# A minibinder against a tRNA pseudouridine synthase

The binder covers a patch of strands and neighbouring loops on tRNA pseudouridine(55) synthase from Tetraselmis sp. GSL018. The surface mixes aromatic and aliphatic side chains with a few charged ones.

Target sequence: MKEGESEKEKTYGALVWTSRALSEEDVDLISNTKDLAIQQATPVRVLHRRAALTRERSIIEMRCHPIPGRPNYAFLVLRTSAGTYIKEFVHGDFGRTLPNLGSLLGCSAEILQLDVLDIHLDFL

Starting binder, 86 residues: MKEIAKKLFKAILLFFYFKDIKKFKKEAKKFKDLDLDDVLEKAKNGDLPKNALKLVKIAIYKTFIKDGLLTEEDVKEIQKEVKKEI

Structure prediction before any mutation:
Amino acid sequence: MKEGESEKEKTYGALVWTSRALSEEDVDLISNTKDLAIQQATPVRVLHRRAALTRERSIIEMRCHPIPGRPNYAFLVLRTSAGTYIKEFVHGDFGRTLPNLGSLLGCSAEILQLDVLDIHLDFL
Amino acid sequence: MKEIAKKLFKAILLFFYFKDIKKFKKEAKKFKDLDLDDVLEKAKNGDLPKNALKLVKIAIYKTFIKDGLLTEEDVKEIQKEVKKEI
Repeated sequence: MKEGESEKEKTYGALVWTSRALSEEDVDLISNTKDLAIQQATPVRVLHRRAALTRERSIIEMRCHPIPGRPNYAFLVLRTSAGTYIKEFVHGDFGRTLPNLGSLLGCSAEILQLDVLDIHLDFL
Repeated sequence: MKEIAKKLFKAILLFFYFKDIKKFKKEAKKFKDLDLDDVLEKAKNGDLPKNALKLVKIAIYKTFIKDGLLTEEDVKEIQKEVKKEI
């Protein structure tokens, strides 16, 4: 009964670009992040159809897979609480999502492609 | 560098809905000259269609095989690992 009343965690895969080459320290920082509380204002891109609110969401865990030989690119695997806006976590949405990937790294970041796993198949 | 390539490939293969590696390779054969740098640049510039992550995955696969970062033996082993997780 309780599980039918709450939304499930989701797992995403994202190709990201960063304005600074990712070091091993950057990869470790991202990959060691657990249960990161973020504040997300309604994304600018959906304000035309969604109420302007700010919600707390969680980045439960992340794994950063740099692309060998292309240090400004990585494949990021994220597990998040339901309702988390992944695009805005990556690019920050003009500071309307905080912390965001760019604020954690001290640079700008962009999401290039996004994929989501079926919520019936937990990824490990 | 080879271990990073293997971990990356395993991660992206899981997001192909755990499809058989044979289906992935069949898809990859449709793309004769897919250049990873070109695909990444197009992705950065917004010149790829949505759901083009498959093209990125294929480009990574082809480039890593070509460059020796990934062998066909590695691919078979990764496939076995992925199947165990489904």

All structures and binding changes here are computed by a model, not measured. Each design edits the working design, the best so far, and is compared with it. In the problems, residues belong to the binder unless marked as the target's.

## F15->I + F18->Y + D37->Y + L40->W

What do these edits in and near helices 1 and 3 do?

Result: Predicted affinity decreases sharply. No reliable pose emerges. Previously, F15 lay against target G13, F75 and L117, L40 against target L15, R70 and Y73, and D37 formed a salt bridge with target R70. The edits cannot be judged separately.

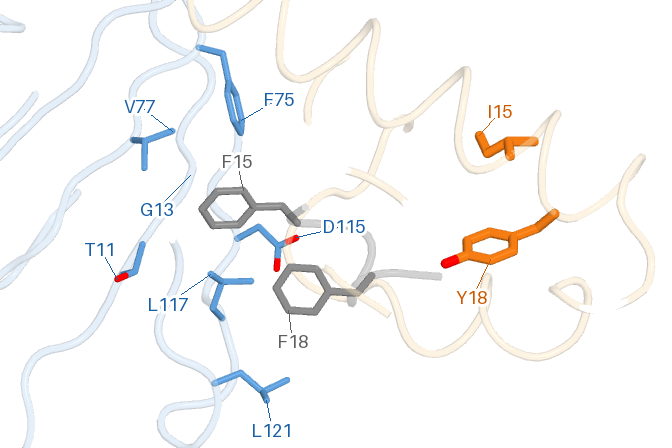
F15->I + F18->Y overlaid on the earlier pose near target G13, F75 and L117, with old side chains gray, new ones orange and target residues blue. The close-ups each come from a single predicted structure, whose polar contacts are dashed; a bond that most other predictions lack is treated as absent in the text.

## Y17->R

Does a positive charge in this loop matter?

Result: Predicted affinity is essentially unchanged, and the edit is not kept. Y17 has no consistent target contact, and arginine only grazes target I119.

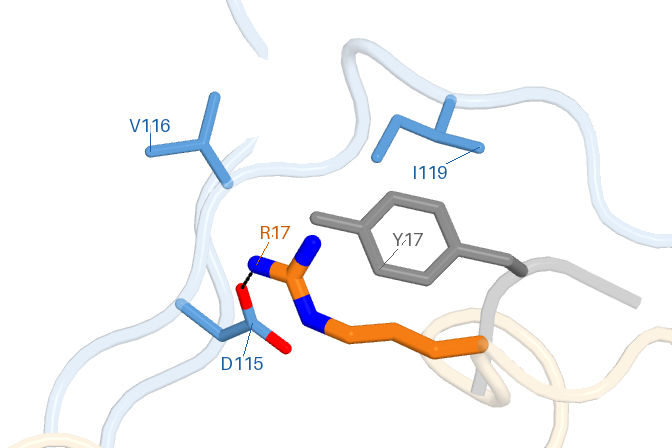
Y17->R near target D115, V116 and I119.

## A5->W + A52->T

What happens when two alanines grow?

Result: The design is a much poorer predicted binder. W5 presses on target P68, and T52 hydrogen-bonds to target Q113, as A52's backbone did. However, M1 and I4 lose target P68, suggesting that tryptophan may displace its neighbours.

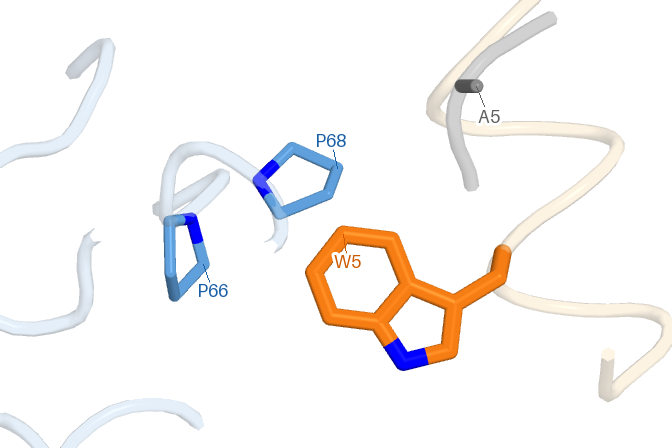
A5->W by target P66 and P68, with the old binder overlaid on the new pose.

## A52->G

What does removing a methyl group from helix 4 do?

Result: Predicted affinity increases, making this the working design. The backbone hydrogen bond to target Q113 fades to a light touch, while F15 gains target V116. Glycine may let the binder settle more closely, though the contacts do not establish this.

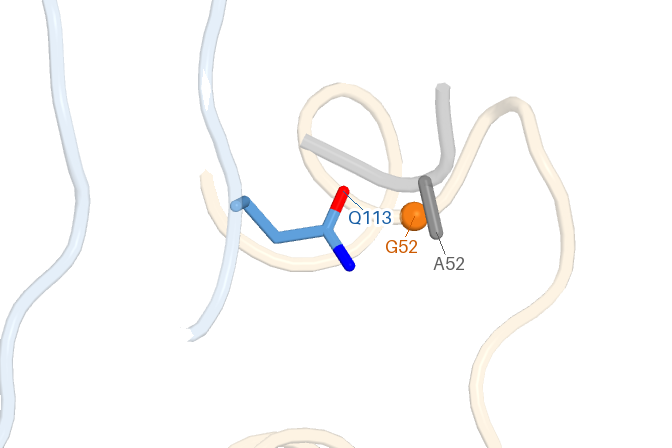
A52->G beside target Q113.

## M1->F + A11->V + I60->M + E85->K

How do these scattered edits fare?

Result: They are predicted to weaken binding. F1 adds target G69, M60 leans on target I67, and positions 11 and 85 keep their partners. L8 loses target H65, perhaps because the branched V11 crowds that spot.

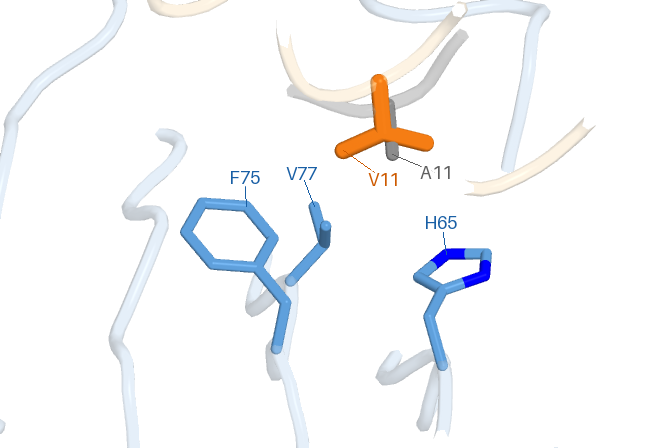
A11->V beside target H65, F75 and V77.

## F15->L

Can leucine stand in for phenylalanine on helix 1?

Result: The design underperforms in silico. F15 spans target Y12, G13, F75, V77, D115, V116 and L117; leucine retains only target F75 and L117. Glycine leaves a strand's surface exposed, and a flat ring probably covers target G13 better than a shorter, branched chain.

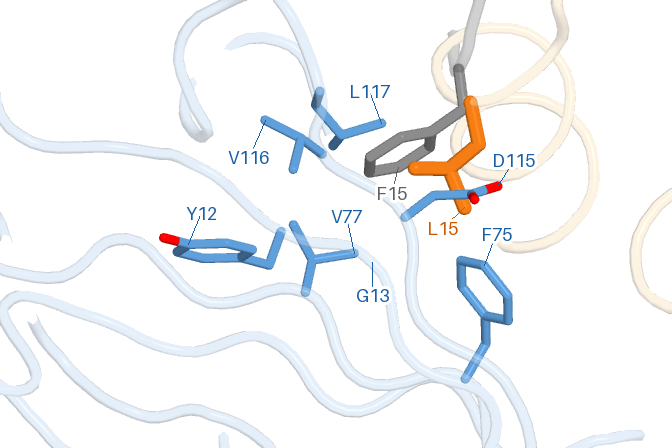
F15->L among target G13, F75, V116 and L117.

## F15->Y + F16->N + K44->Q + D67->V

What follows from this set of polarity changes?

Result: Predicted affinity falls steeply. The model cannot place the binder reliably. Tyrosine adds a hydroxyl to F15's largely nonpolar site, and glutamine removes the charge K44 paired with target E110. Either could hurt; F16 and D67 had no persistent contacts.

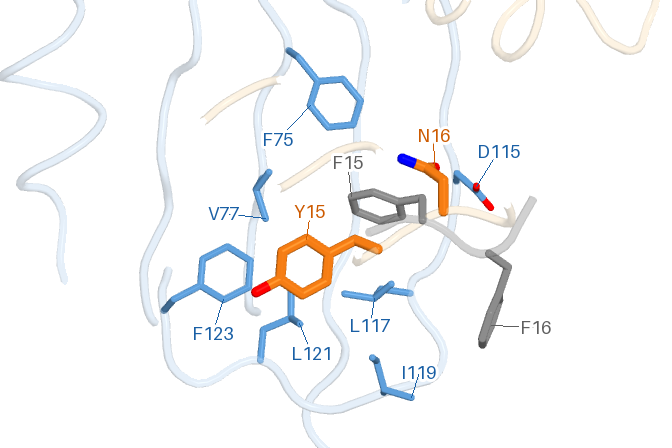
F15->Y + F16->N overlaid on the earlier pose near target F75, D115 and L117.

## Y17->R + E41->D

How does the loop arginine fare alongside a shorter acid on helix 3?

Result: The pair is predicted to strengthen binding and enters the working design. Position 17 has no lasting contact either way, and position 41 still only brushes target Y73. The contacts leave the gain unexplained.

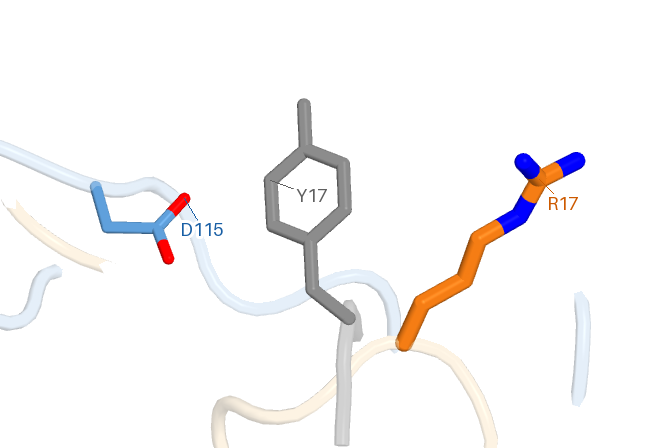
Y17->R near target D115.

## I4->M + L53->F + T63->N + I65->M

What do these edits to helices 1 and 4 bring?

Result: The design outperforms in silico and becomes the working design. L53 rested on target Q113 and D115. F53 also covers target G13, A14, L15, F75 and L114, keeping the backbone hydrogen bond to target Q113, while F16 gains target F75 and D115. M4 retains target P66 and P68; N63 and M65 make no steady contact. The ring's broader reach plausibly helps, but its effect is not isolated.

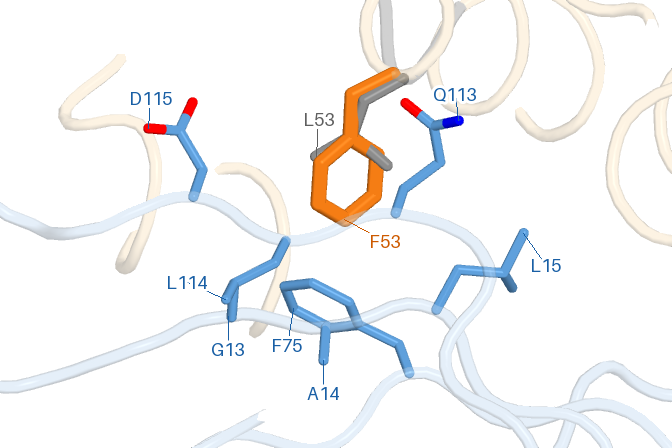
L53->F among target G13, A14, L15, F75 and Q113.

## L8->W + D37->Y + L48->H + N63->Q

What happens with several new rings?

Result: Predicted binding is far weaker. No dependable pose remains. L8 fitted against target H65, I67 and F75, where tryptophan may be too large, and tyrosine cannot reproduce D37's salt bridge. Positions 48 and 63 had little or no contact.

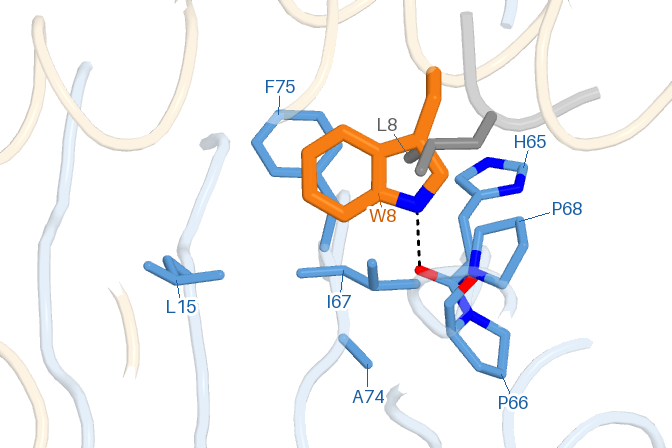
L8->W near target H65, I67 and F75.

## K44->R + F53->G

What comes of swapping one basic residue and removing a ring?

Result: Predicted affinity decreases greatly. R44 preserves lysine's contacts, including the salt bridge to target E110, and adds target Y73. G53 keeps only the backbone hydrogen bond, so losing the ring's packing is the likelier cause.

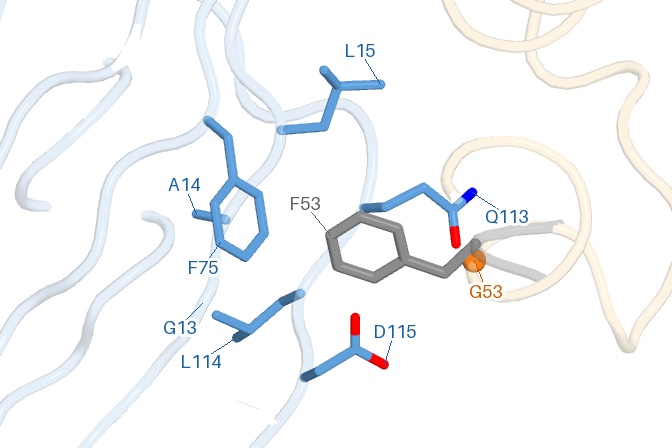
F53->G among target G13, L15, F75 and Q113.

## L40->I + F53->M

Are these hydrophobic side chains interchangeable?

Result: The design underperforms badly in silico. I40 holds target Y73 but loses target L15, I67 and R70. M53 gives up target G13, L15 and the hydrogen bond. Shape appears to matter beyond hydrophobicity.

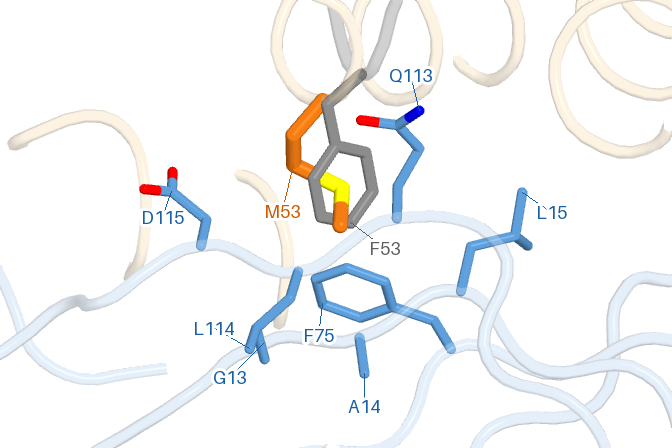
F53->M among target G13, L15, F75 and Q113.

## F15->L + L36->Y + L40->Q + A43->V

How does this reshaping of helices 1 and 3 fare?

Result: It is a far poorer predicted binder. Its placement is uncertain. Leucine at 15 already underperformed alone, and glutamine brings polarity to L40's mostly nonpolar site. L36 and A43, previously against target R70 and L112 respectively, also grow.

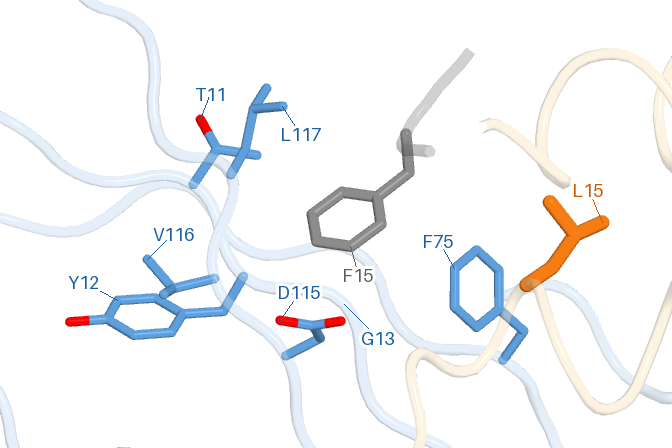
F15->L overlaid on the earlier pose near target G13, F75 and L117.

## K7->S + L40->F

What do a small hydroxyl and an added ring do?

Result: They are predicted to weaken binding greatly. S7 hydrogen-bonds to target H65, which lysine only skimmed, and F40 keeps leucine's partners. Yet M4, I12 and F15 lose target P66, F75 and V116 respectively. The bulkier ring may lever helix 1 away.

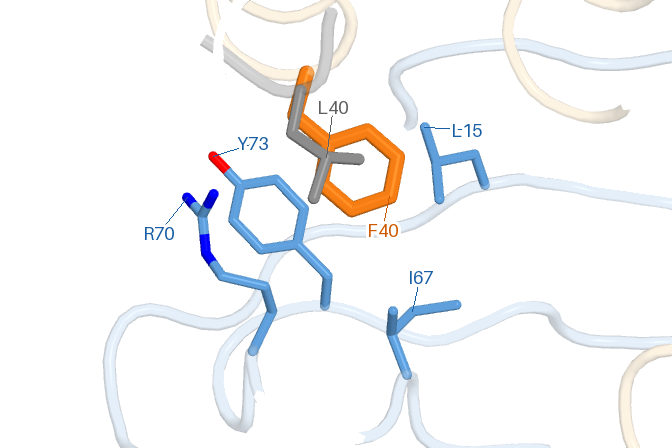
L40->F among target L15, I67, R70 and Y73.

## F64->W

What does a larger ring on helix 4 do?

Result: Predicted affinity drops sharply. F64 touches target I67 and P68, while tryptophan keeps only the proline. K57 gains a salt bridge to target D115, but F16 loses that residue and R17 loses target L117. The larger ring seems to unsettle the wider fit.

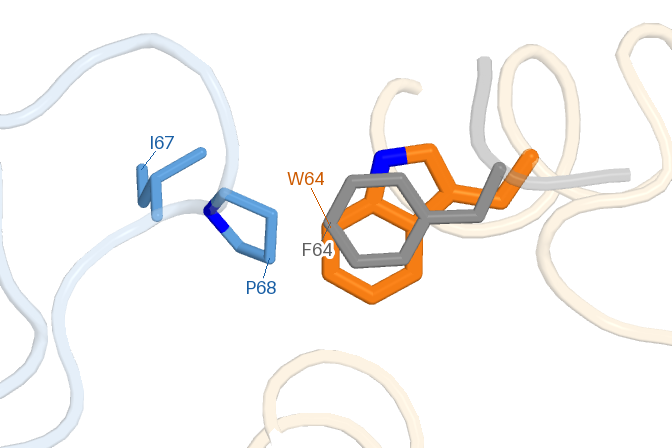
F64->W beside target I67 and P68.

## F15->Q + F16->N + A43->P + I60->L

What happens with two amides, a proline and a leucine?

Result: The design is a much poorer predicted binder. The pose shifts: Q15 no longer covers target G13, N16 loses target F75 and D115, and K44's salt bridge breaks. P43 retains target L112 and L60 meets target I67. Lost aromatic packing and a proline-strained helix are both plausible causes.

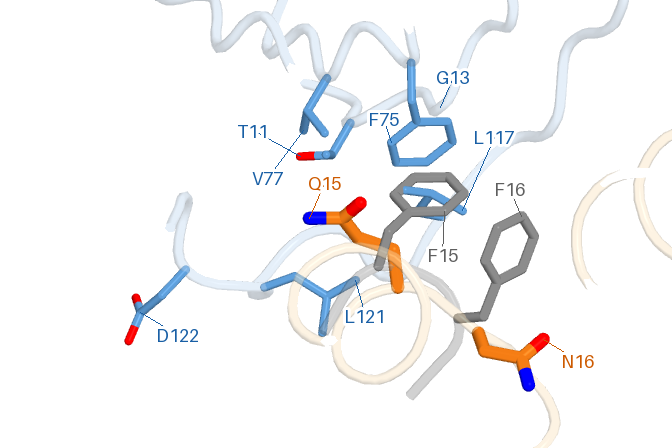
F15->Q + F16->N near target G13, F75 and L117.

## L36->Y

How does tyrosine alone fare on helix 3?

Result: Predicted affinity decreases markedly. Y36 keeps target R70 and adds target I67, but L40 loses target L15, and F16 loses target F75 and D115. Extra bulk at this loop apparently costs packing on the strands.

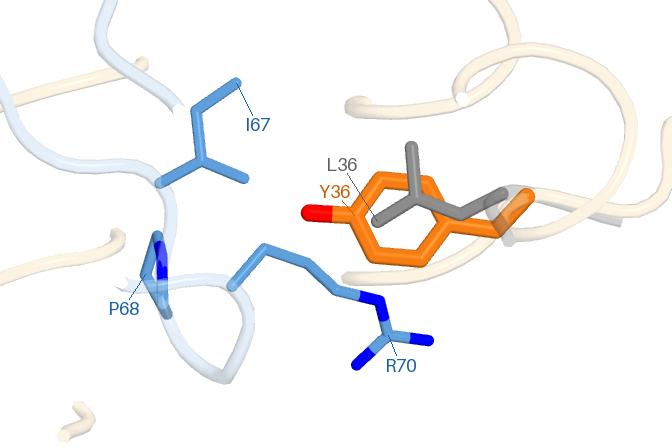
L36->Y beside target I67, P68 and R70.

## M4->E + A43->F + G52->S + V56->T

What follows from three more polar residues and a ring?

Result: The design underperforms heavily in silico. E4 and T56 largely abandon the packing of M4 on target P66 and P68, and of V56 on target L15. S52, like glycine, only grazes target Q113. F43 adds target Q113 but may crowd K44, which loses target L112.

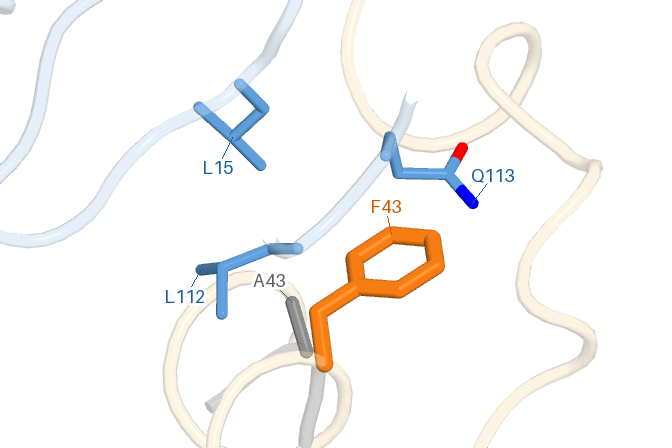
A43->F beside target L15, L112 and Q113.

## L40->S + D41->N + L48->I + G52->A

What do these edits from helix 3 to helix 4 do?

Result: They are predicted to weaken binding severely. No trustworthy pose is found. Serine is probably too small and polar for L40's site, and alanine reverses an earlier gain. D41 and L48 had only glancing contacts.

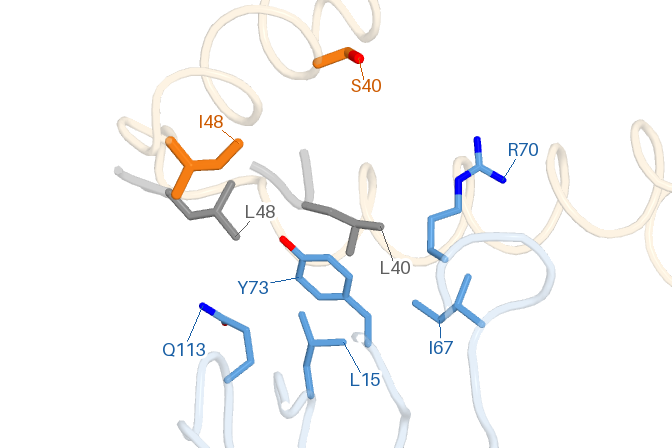
L40->S + L48->I overlaid on the earlier pose near target L15, R70, Y73 and Q113.

## The final design

The overall best carries I4->M + Y17->R + E41->D + A52->G + L53->F + T63->N + I65->M. It is a far better predicted binder than the start, with a confidently modelled interface.

Final sequence: MKEMAKKLFKAILLFFRFKDIKKFKKEAKKFKDLDLDDVLDKAKNGDLPKNGFKLVKIAIYKNFMKDGLLTEEDVKEIQKEVKKEI

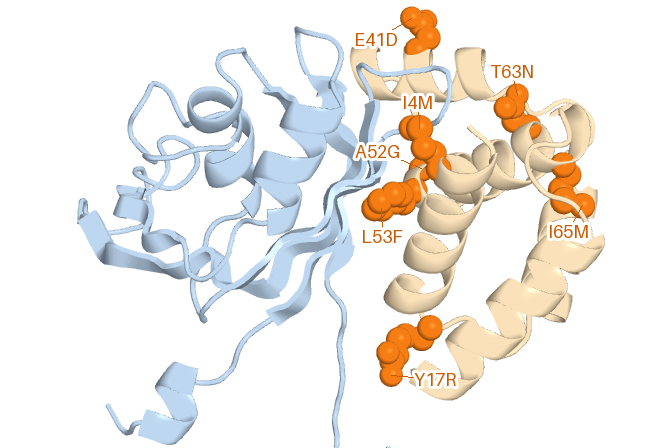
The final complex, with the target pale blue, the binder pale orange and side chains that differ from the start as orange spheres.

## What this target wants

The predictions favor phenylalanines at binder positions 15 and 53, covering the strands around target G13 and F75, with F16 alongside and glycine at 52. Around the target loop from I67 to R70, they favor keeping L36 and F64, as a larger ring at either position lowers predicted affinity.

Evidence from combined edits is less direct. It supports leucine at binder positions 8 and 40, nonpolar residues at 4 and 56, and small ones at 11 and 43. The final model also retains salt bridges from binder D37 to target R70 and binder K44 to target E110.

The predictions argue against polar replacements at packing positions, nonaromatic substitutes for the central rings, and added bulk that gains a local contact while loosening the rest of the interface.